Target, a bacterial RNA-binding S4 domain-containing protein: MQFKLDGEEFITLQSLLKVAGLSDTGGGAKVAITGGEVKVDGEVELRRGKKIRAGQKVSFAGEEIEVLA

Starting design, an antibody Fv: VH: QVQLQQSGADLVRPGASVKLSCTASGFTSNAFPIHWVKQRPEQGLEWIGRIALGNGDTKYAPKFQDKATLTADTSSNTAYLQLSSLTSEDTAVYYCGRFTFNGSWGQGTTLTVSS VL: DIVMTQSQKLMSTSVGDRVSITCKASQIIEKFLAWYQQKPGQSPKPLIYLASKRNTGVPDRFTGSGSGTDFTLTINNVQSDDLADYFCLQFHSVPYTFGAGTKLELK

Computed backbone of the complex, before any changes:
Amino acid sequence: MQFKLDGEEFITLQSLLKVAGLSDTGGGAKVAITGGEVKVDGEVELRRGKKIRAGQKVSFAGEEIEVLA
Amino acid sequence: QVQLQQSGADLVRPGASVKLSCTASGFTSNAFPIHWVKQRPEQGLEWIGRIALGNGDTKYAPKFQDKATLTADTSSNTAYLQLSSLTSEDTAVYYCGRFTFNGSWGQGTTLTVSS
Amino acid sequence: DIVMTQSQKLMSTSVGDRVSITCKASQIIEKFLAWYQQKPGQSPKPLIYLASKRNTGVPDRFTGSGSGTDFTLTINNVQSDDLADYFCLQFHSVPYTFGAGTKLELK
């Protein structure tokens, strides 16, 4: 799956999971992230406010999102 | 791009049940939920709930918890909306959709409940 | 439930005009708001997500703005093809909720 930043510098990890449909609420994304279920560029990320930039990949629930400029 | 194809229009009697279908094509993952929405001219759009195709996980709007049942068949990438104990208030167009940055809506299914 | 209020039910306009359609949330929803266009007999078409980002294929005369509780869809240089109903959707919290819609028509 590919998400385009389309002129924005970044998207927060919490917002990315939500717009991708991988979380129904901000609370659900927070629990998944702080619980160690989400990886950014292959590494577990615990910060829901982590800024995700072009070229990065986010994985959760068997899905991968590639973030593009 | 995911395309959503819904079942055809239905005419049913009060008190019956009906099962509407929504089949996803071009879909590469079962983690993305299929949402269901009811539309009536005077009441607008109402979110019914959603189902994750991969594990069958569901959430319902409280208003629809006793009216609607969401199920899925992962082998056919099909989500189902079952409506029970039909009344004239269930006459509506029902949409399935994906509410993502690259999401889409099905074409809608018209349900008419008439004696 | 989060109530989404579109105070303008009907707006009359002319081709070439600039119109602004508002949507207000009863609670803070950050930027988790989408705009949809619906023409008679058709399913809703995505226009804007995350309050301000255009979906693929949406003309740049459609712009979204706002965060928190107050949101605006602006249509610059209205075309006859833009005559439709416009709905906001909050996807911050379940149950997801829609505004009642704003109908845009020609004078």

The site combines a helix carrying K18, V19 and A20, a loop through D24, and strand residues M1, F3 and E63, so hydrophobic surface lies between charges of both signs. Antibody residues are marked heavy or light and numbered sequentially along each chain; unmarked residues are the target's. All structures and outcomes here come from computation rather than experiment.

## Variant 1

Heavy P33Y replaces a CDR-H1 proline resting on G21, and light K53Y replaces a CDR-L2 lysine that touches F3 and hydrogen-bonds to the L5 backbone. There is reason to expect that the pair makes binding much weaker. No reliable pose emerges, and neither change can be blamed alone.

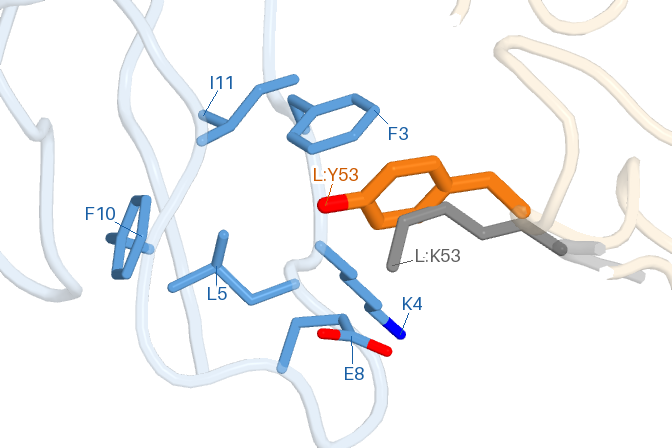
Light K53Y near F3, L5 and E8, with the old side chain gray, the new one orange and target residues blue. Here and below, any dashes link polar atoms that lie close in one sampled model; the description keeps to bonds found in a majority of the models.

## Variant 2

Light F91E puts an acid in CDR-L3, where phenylalanine lies against K18 and V19 and bonds to K18 through its backbone. Think of it as a downgrade to predicted binding. The pose is uncertain, but in this setting the ring's hydrophobic contact may be worth more than a charge near K18.

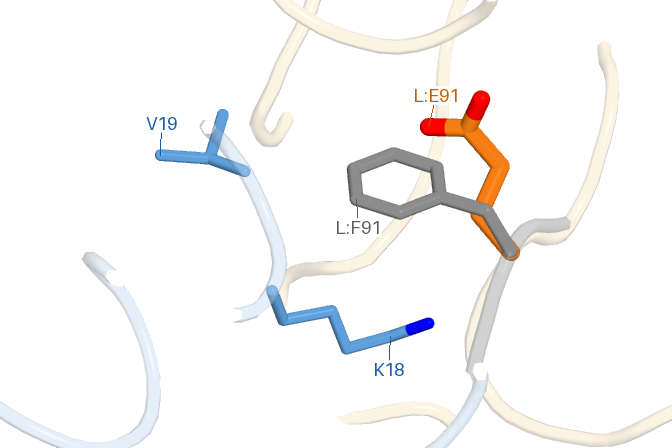
Light F91E beside K18 and V19.

## Variant 3

Light S93L enlarges a CDR-L3 serine that only grazes K18 and T25. In a word, the prediction is neutral. Leucine settles against T25 while light F91 loses its packing with K18, possibly an even trade. The change is not kept.

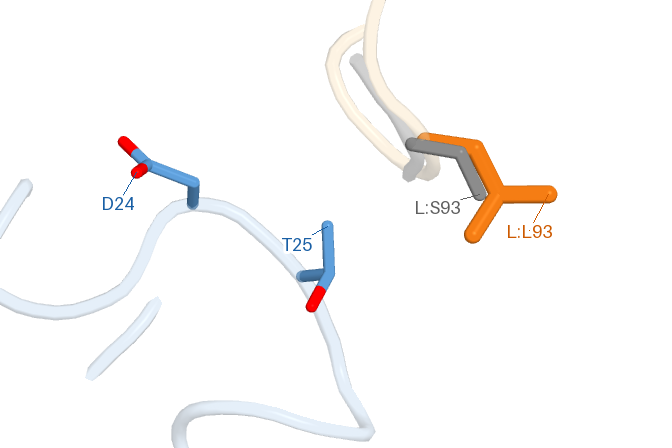
Light S93L beside D24 and T25.

## Variant 4

Heavy F32Y adds a hydroxyl to a CDR-H1 ring touching M1, A20, L22 and E63, and heavy K59N shortens a CDR-H2 lysine that hardly reaches D24. The pair is likely a wash and is set aside.

Heavy N59 hydrogen-bonds to D24, light K31 pairs with E8, and light L50 meets F3. However, the ring leaves A20 and heavy F101 loses its backbone bond to V19, so gains and losses may cancel.

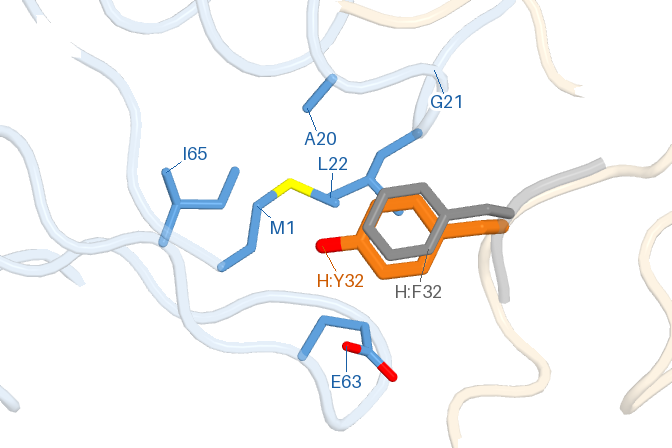
Heavy F32Y among M1, A20, L22 and E63.

## Variant 5

Light F91K swaps the ring on K18 and V19 for a positive side chain. Binding is expected to be weaker. The model cannot place the antibody with confidence; lost packing and repulsion from K18 are plausible causes.

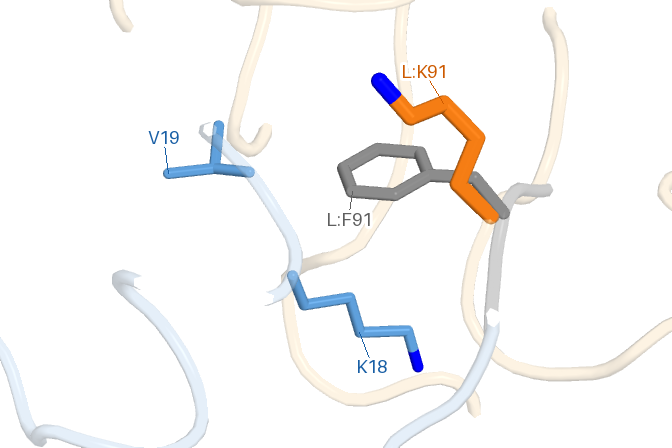
Light F91K beside K18 and V19.

## Variant 6

Heavy S29N alters a CDR-H1 serine hydrogen-bonded to E63, and light Y96P removes a CDR-L3 tyrosine bonded to the D24 backbone. Read the pair as a computed downgrade, with no dependable pose. Proline lacks tyrosine's hydroxyl and constrains the loop, though either change could be responsible.

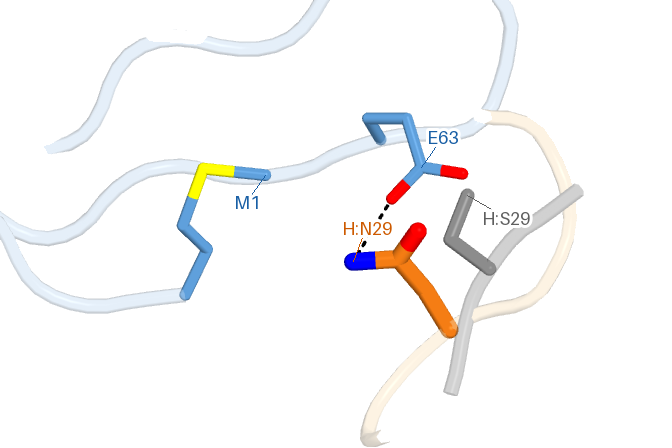
Heavy S29N near M1 and E63.

## Variant 7

Light F32Q replaces the CDR-L1 ring covering S15 and K18, while light V94N alters a CDR-L3 valine at the fringe of D24 and T25. The prediction, in short, is worse. The new contacts are unresolved. Losing the ring may matter, but its effect is not isolated.

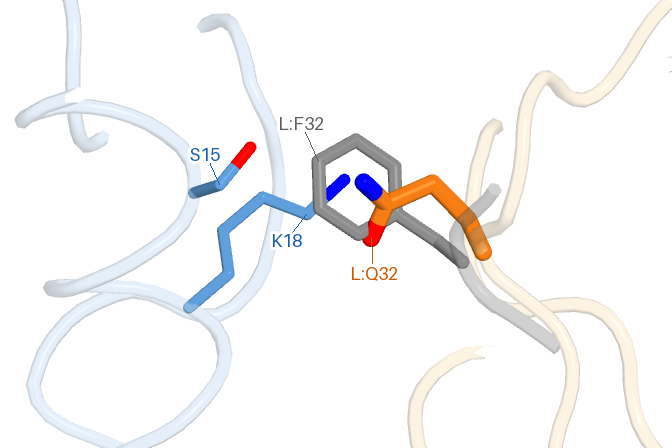
Light F32Q beside S15 and K18.

## Variant 8

Light Y49W enlarges a framework tyrosine that leans on F3. This is likely a major setback. No trustworthy pose results, and the indole may simply be too bulky here. The starting sequence remains the working design.

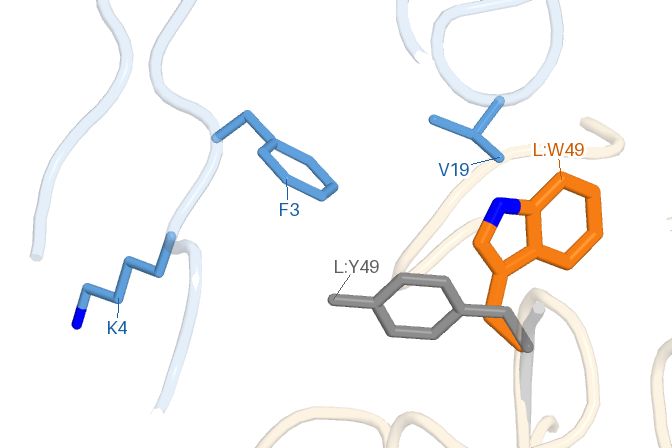
Light Y49W laid onto the earlier design's pose, near F3, K4 and V19.

## Variant 9

Heavy P33Y again replaces the proline on G21, now with heavy F101K in CDR-H3. That phenylalanine contacts M1, Q2, F3, V19 and A20 and shares a backbone hydrogen bond with V19. There is reason to expect much stronger binding, and this becomes the working design.

The pose shifts. Heavy Y33 lies against S23 and D24. Heavy K101 retains the F3 contact and V19 bond, adding a hydrogen bond to the K4 backbone and a salt bridge to D6. Lysine seems suited here because its hydrocarbon stem can pack while its charged tip reaches polar partners.

Elsewhere, heavy K59 pairs with D24, heavy A31 meets L22, and the heavy N30 backbone replaces heavy S29 in bonding to E63. Heavy F32 leaves M1 and L22. Since heavy P33Y also appears in variant 1, it is tempting to credit the lysine, but neither change is tested alone.

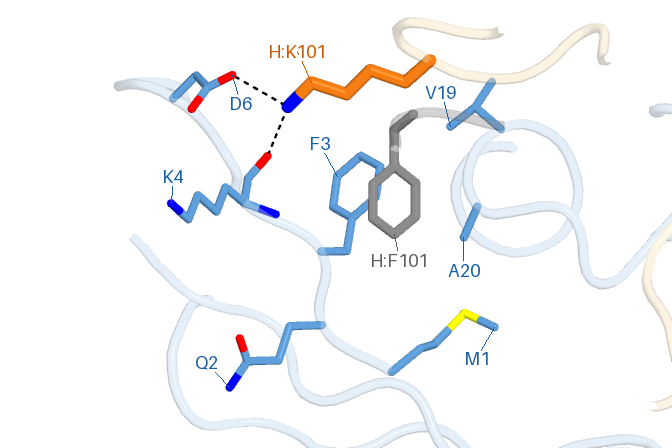
Heavy F101K among F3, K4, D6 and V19.

## Variant 10

Heavy K59L removes the new salt bridge to D24. Light F91H alters a ring that now rests on K18 and shares a backbone bond with G26. Think of the pair as a predicted upgrade; both changes carry forward.

Histidine preserves both contacts, and light F32 gains packing with K18. Heavy L59 scarcely reaches D24, and heavy R50 loses its packing there. The lysine's bridge appears dispensable, though the source of the gain is unclear.

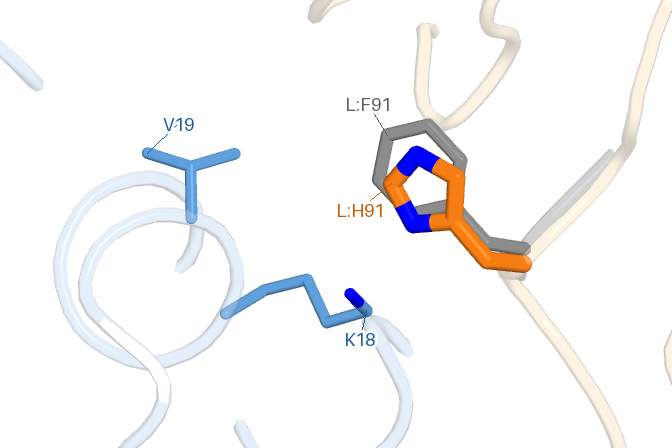
Light F91H beside K18 and V19.

## Variant 11

Heavy N30E makes acidic a CDR-H1 residue whose backbone bonds to E63. Summed up, the prediction is far worse. Glutamate only brushes A61 and E63, and the bond disappears, perhaps because the two carboxylates repel.

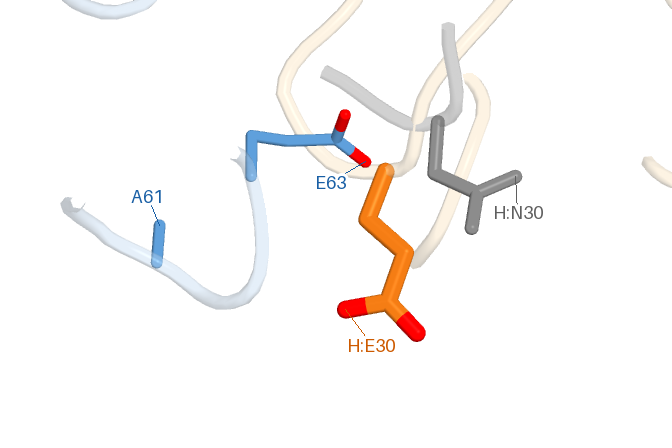
Heavy N30E near A61 and E63.

## Variant 12

Light E30W in CDR-L1 and light K53N in CDR-L2 replace residues salt-bridged to R48 and E8, respectively. Together they are likely a severe setback. The pose is unsettled, but neither neutral replacement can form a salt bridge, suggesting that at least one pairing matters.

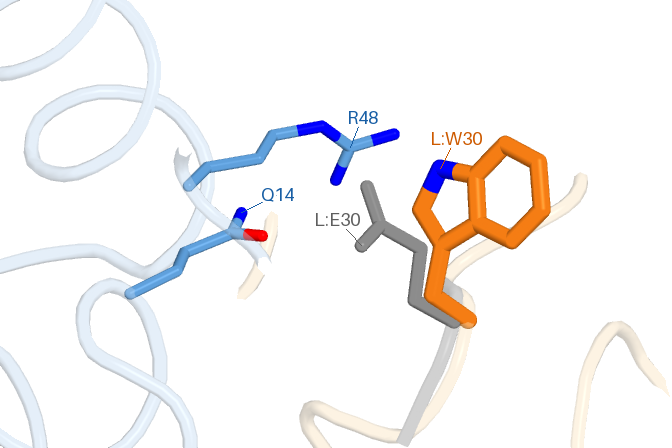
Light E30W laid onto the earlier design's pose, near Q14 and R48.

## Variant 13

Light H91E replaces the histidine that contacts K18 and bonds to the G26 backbone. Binding is expected to be stronger, and the change joins the working design.

Glutamate keeps both contacts and adds a salt bridge to K18, while light Y96 gains contact with T25. The same residue fares worse in variant 2. Plausibly, the intervening changes and shifted pose now place the acid where it can pair with K18.

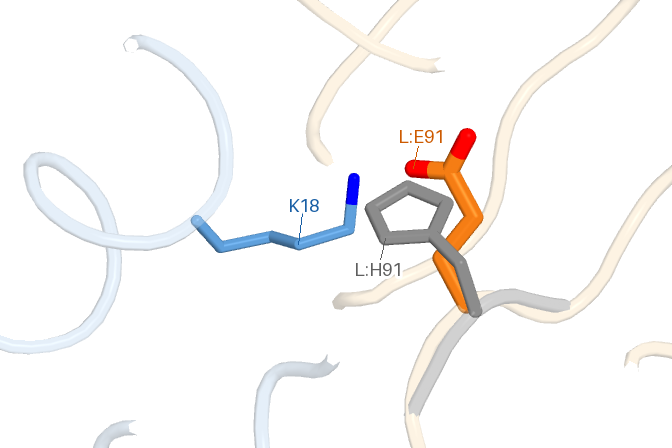
Light H91E beside K18.

## Variant 14

Heavy T100S removes a methyl group from a CDR-H3 threonine seated on V19. Count it as a large downgrade to modelled binding.

Serine still touches V19 and gains a bond to the K18 backbone, and heavy R50 regains packing with D24. However, heavy F99 loses its backbone bond to K18. Threonine's branch may hold the loop in shape, although the contacts hardly explain so large an effect.

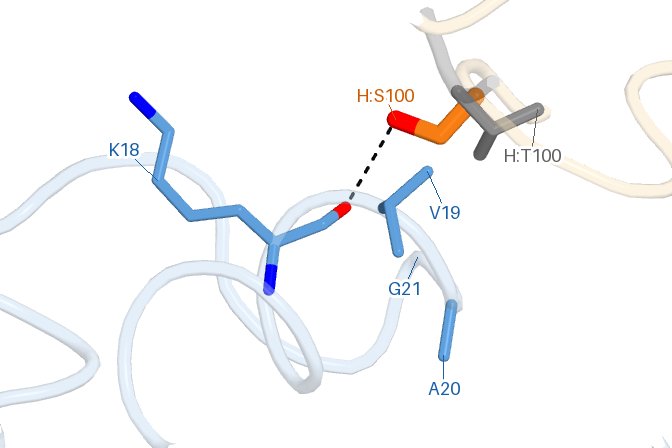
Heavy T100S near K18, V19, A20 and G21.

## Variant 15

Heavy Y33L replaces the ring on S23 and D24, and light F32W enlarges the one spanning Q14, S15, K18 and G26. The computed verdict is much worse.

The pose moves. Leucine adds L22 and a backbone bond with G21, and tryptophan trades Q14 and G26 for V19. Despite other new contacts, heavy K101 loses F3 and K4, and heavy F99 loses its K18 bond. Disturbing CDR-H3 may outweigh the gains, whichever change causes it.

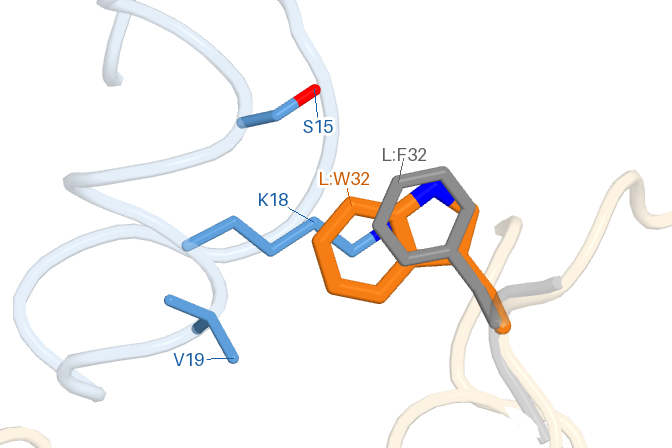
Light F32W near S15, K18 and V19, with the old binder laid onto the new pose.

## Variant 16

Heavy A31G removes a CDR-H1 methyl touching L22, and heavy K101G removes the side chain reaching F3, K4 and D6. The pair is likely a setback. Heavy G31 merely skims G21, and heavy G101 retains only the V19 backbone bond. Lost contacts and looser loops could both contribute.

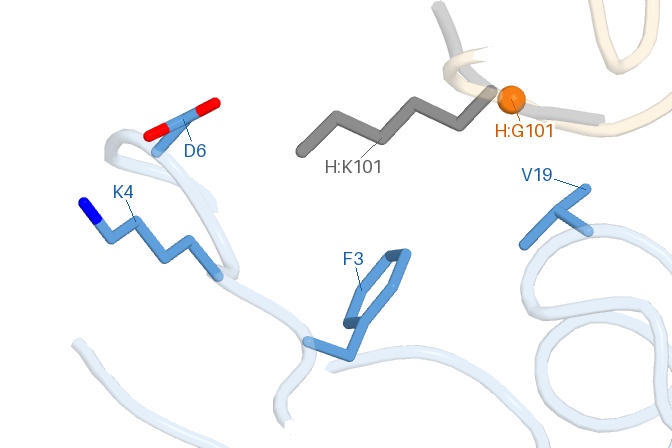
Heavy K101G near F3, K4, D6 and V19.

## Final design

The best design is variant 13, carrying heavy P33Y, K59L and F101K with light F91E. It is predicted to bind far better than the start, with a confidently modelled interface.

Final sequence: VH: QVQLQQSGADLVRPGASVKLSCTASGFTSNAFYIHWVKQRPEQGLEWIGRIALGNGDTLYAPKFQDKATLTADTSSNTAYLQLSSLTSEDTAVYYCGRFTKNGSWGQGTTLTVSS VL: DIVMTQSQKLMSTSVGDRVSITCKASQIIEKFLAWYQQKPGQSPKPLIYLASKRNTGVPDRFTGSGSGTDFTLTINNVQSDDLADYFCLQEHSVPYTFGAGTKLELK

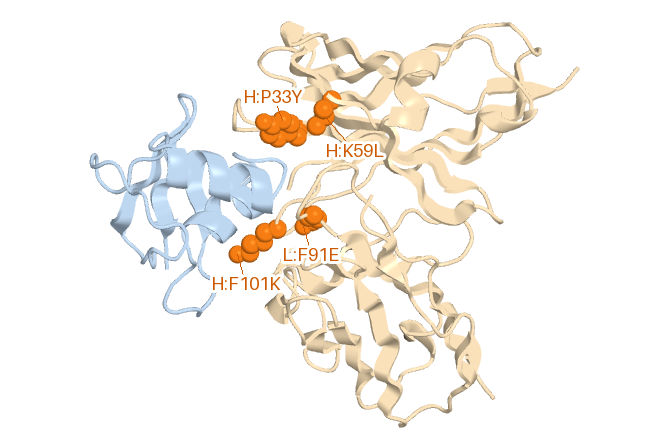
The final complex, with the target pale blue, the binder pale orange and side chains that differ from the start as orange spheres.

The predictions favor matched charges around a packed helix. Lysine at heavy 101 reaches D6, and glutamate at light 91 meets K18, though that acid helps only in the later design. Heavy R50, light E30 and light K53 pair with D24, R48 and E8. For packing, the favored design has threonine at heavy 100 and tyrosine at light 49 on V19, phenylalanine at light 32 along the helix, and tyrosine at heavy 33 over S23 and D24.

The predictions disfavor an acid at heavy 30 beside E63, trimming heavy T100, and combinations that strip salt bridges or displace CDR-H3. In the starting design, they also disfavor lysine at light 91 and tryptophan at light 49. Extra contacts alone do not promise a gain, and a rejected change can merit another look once the pose moves.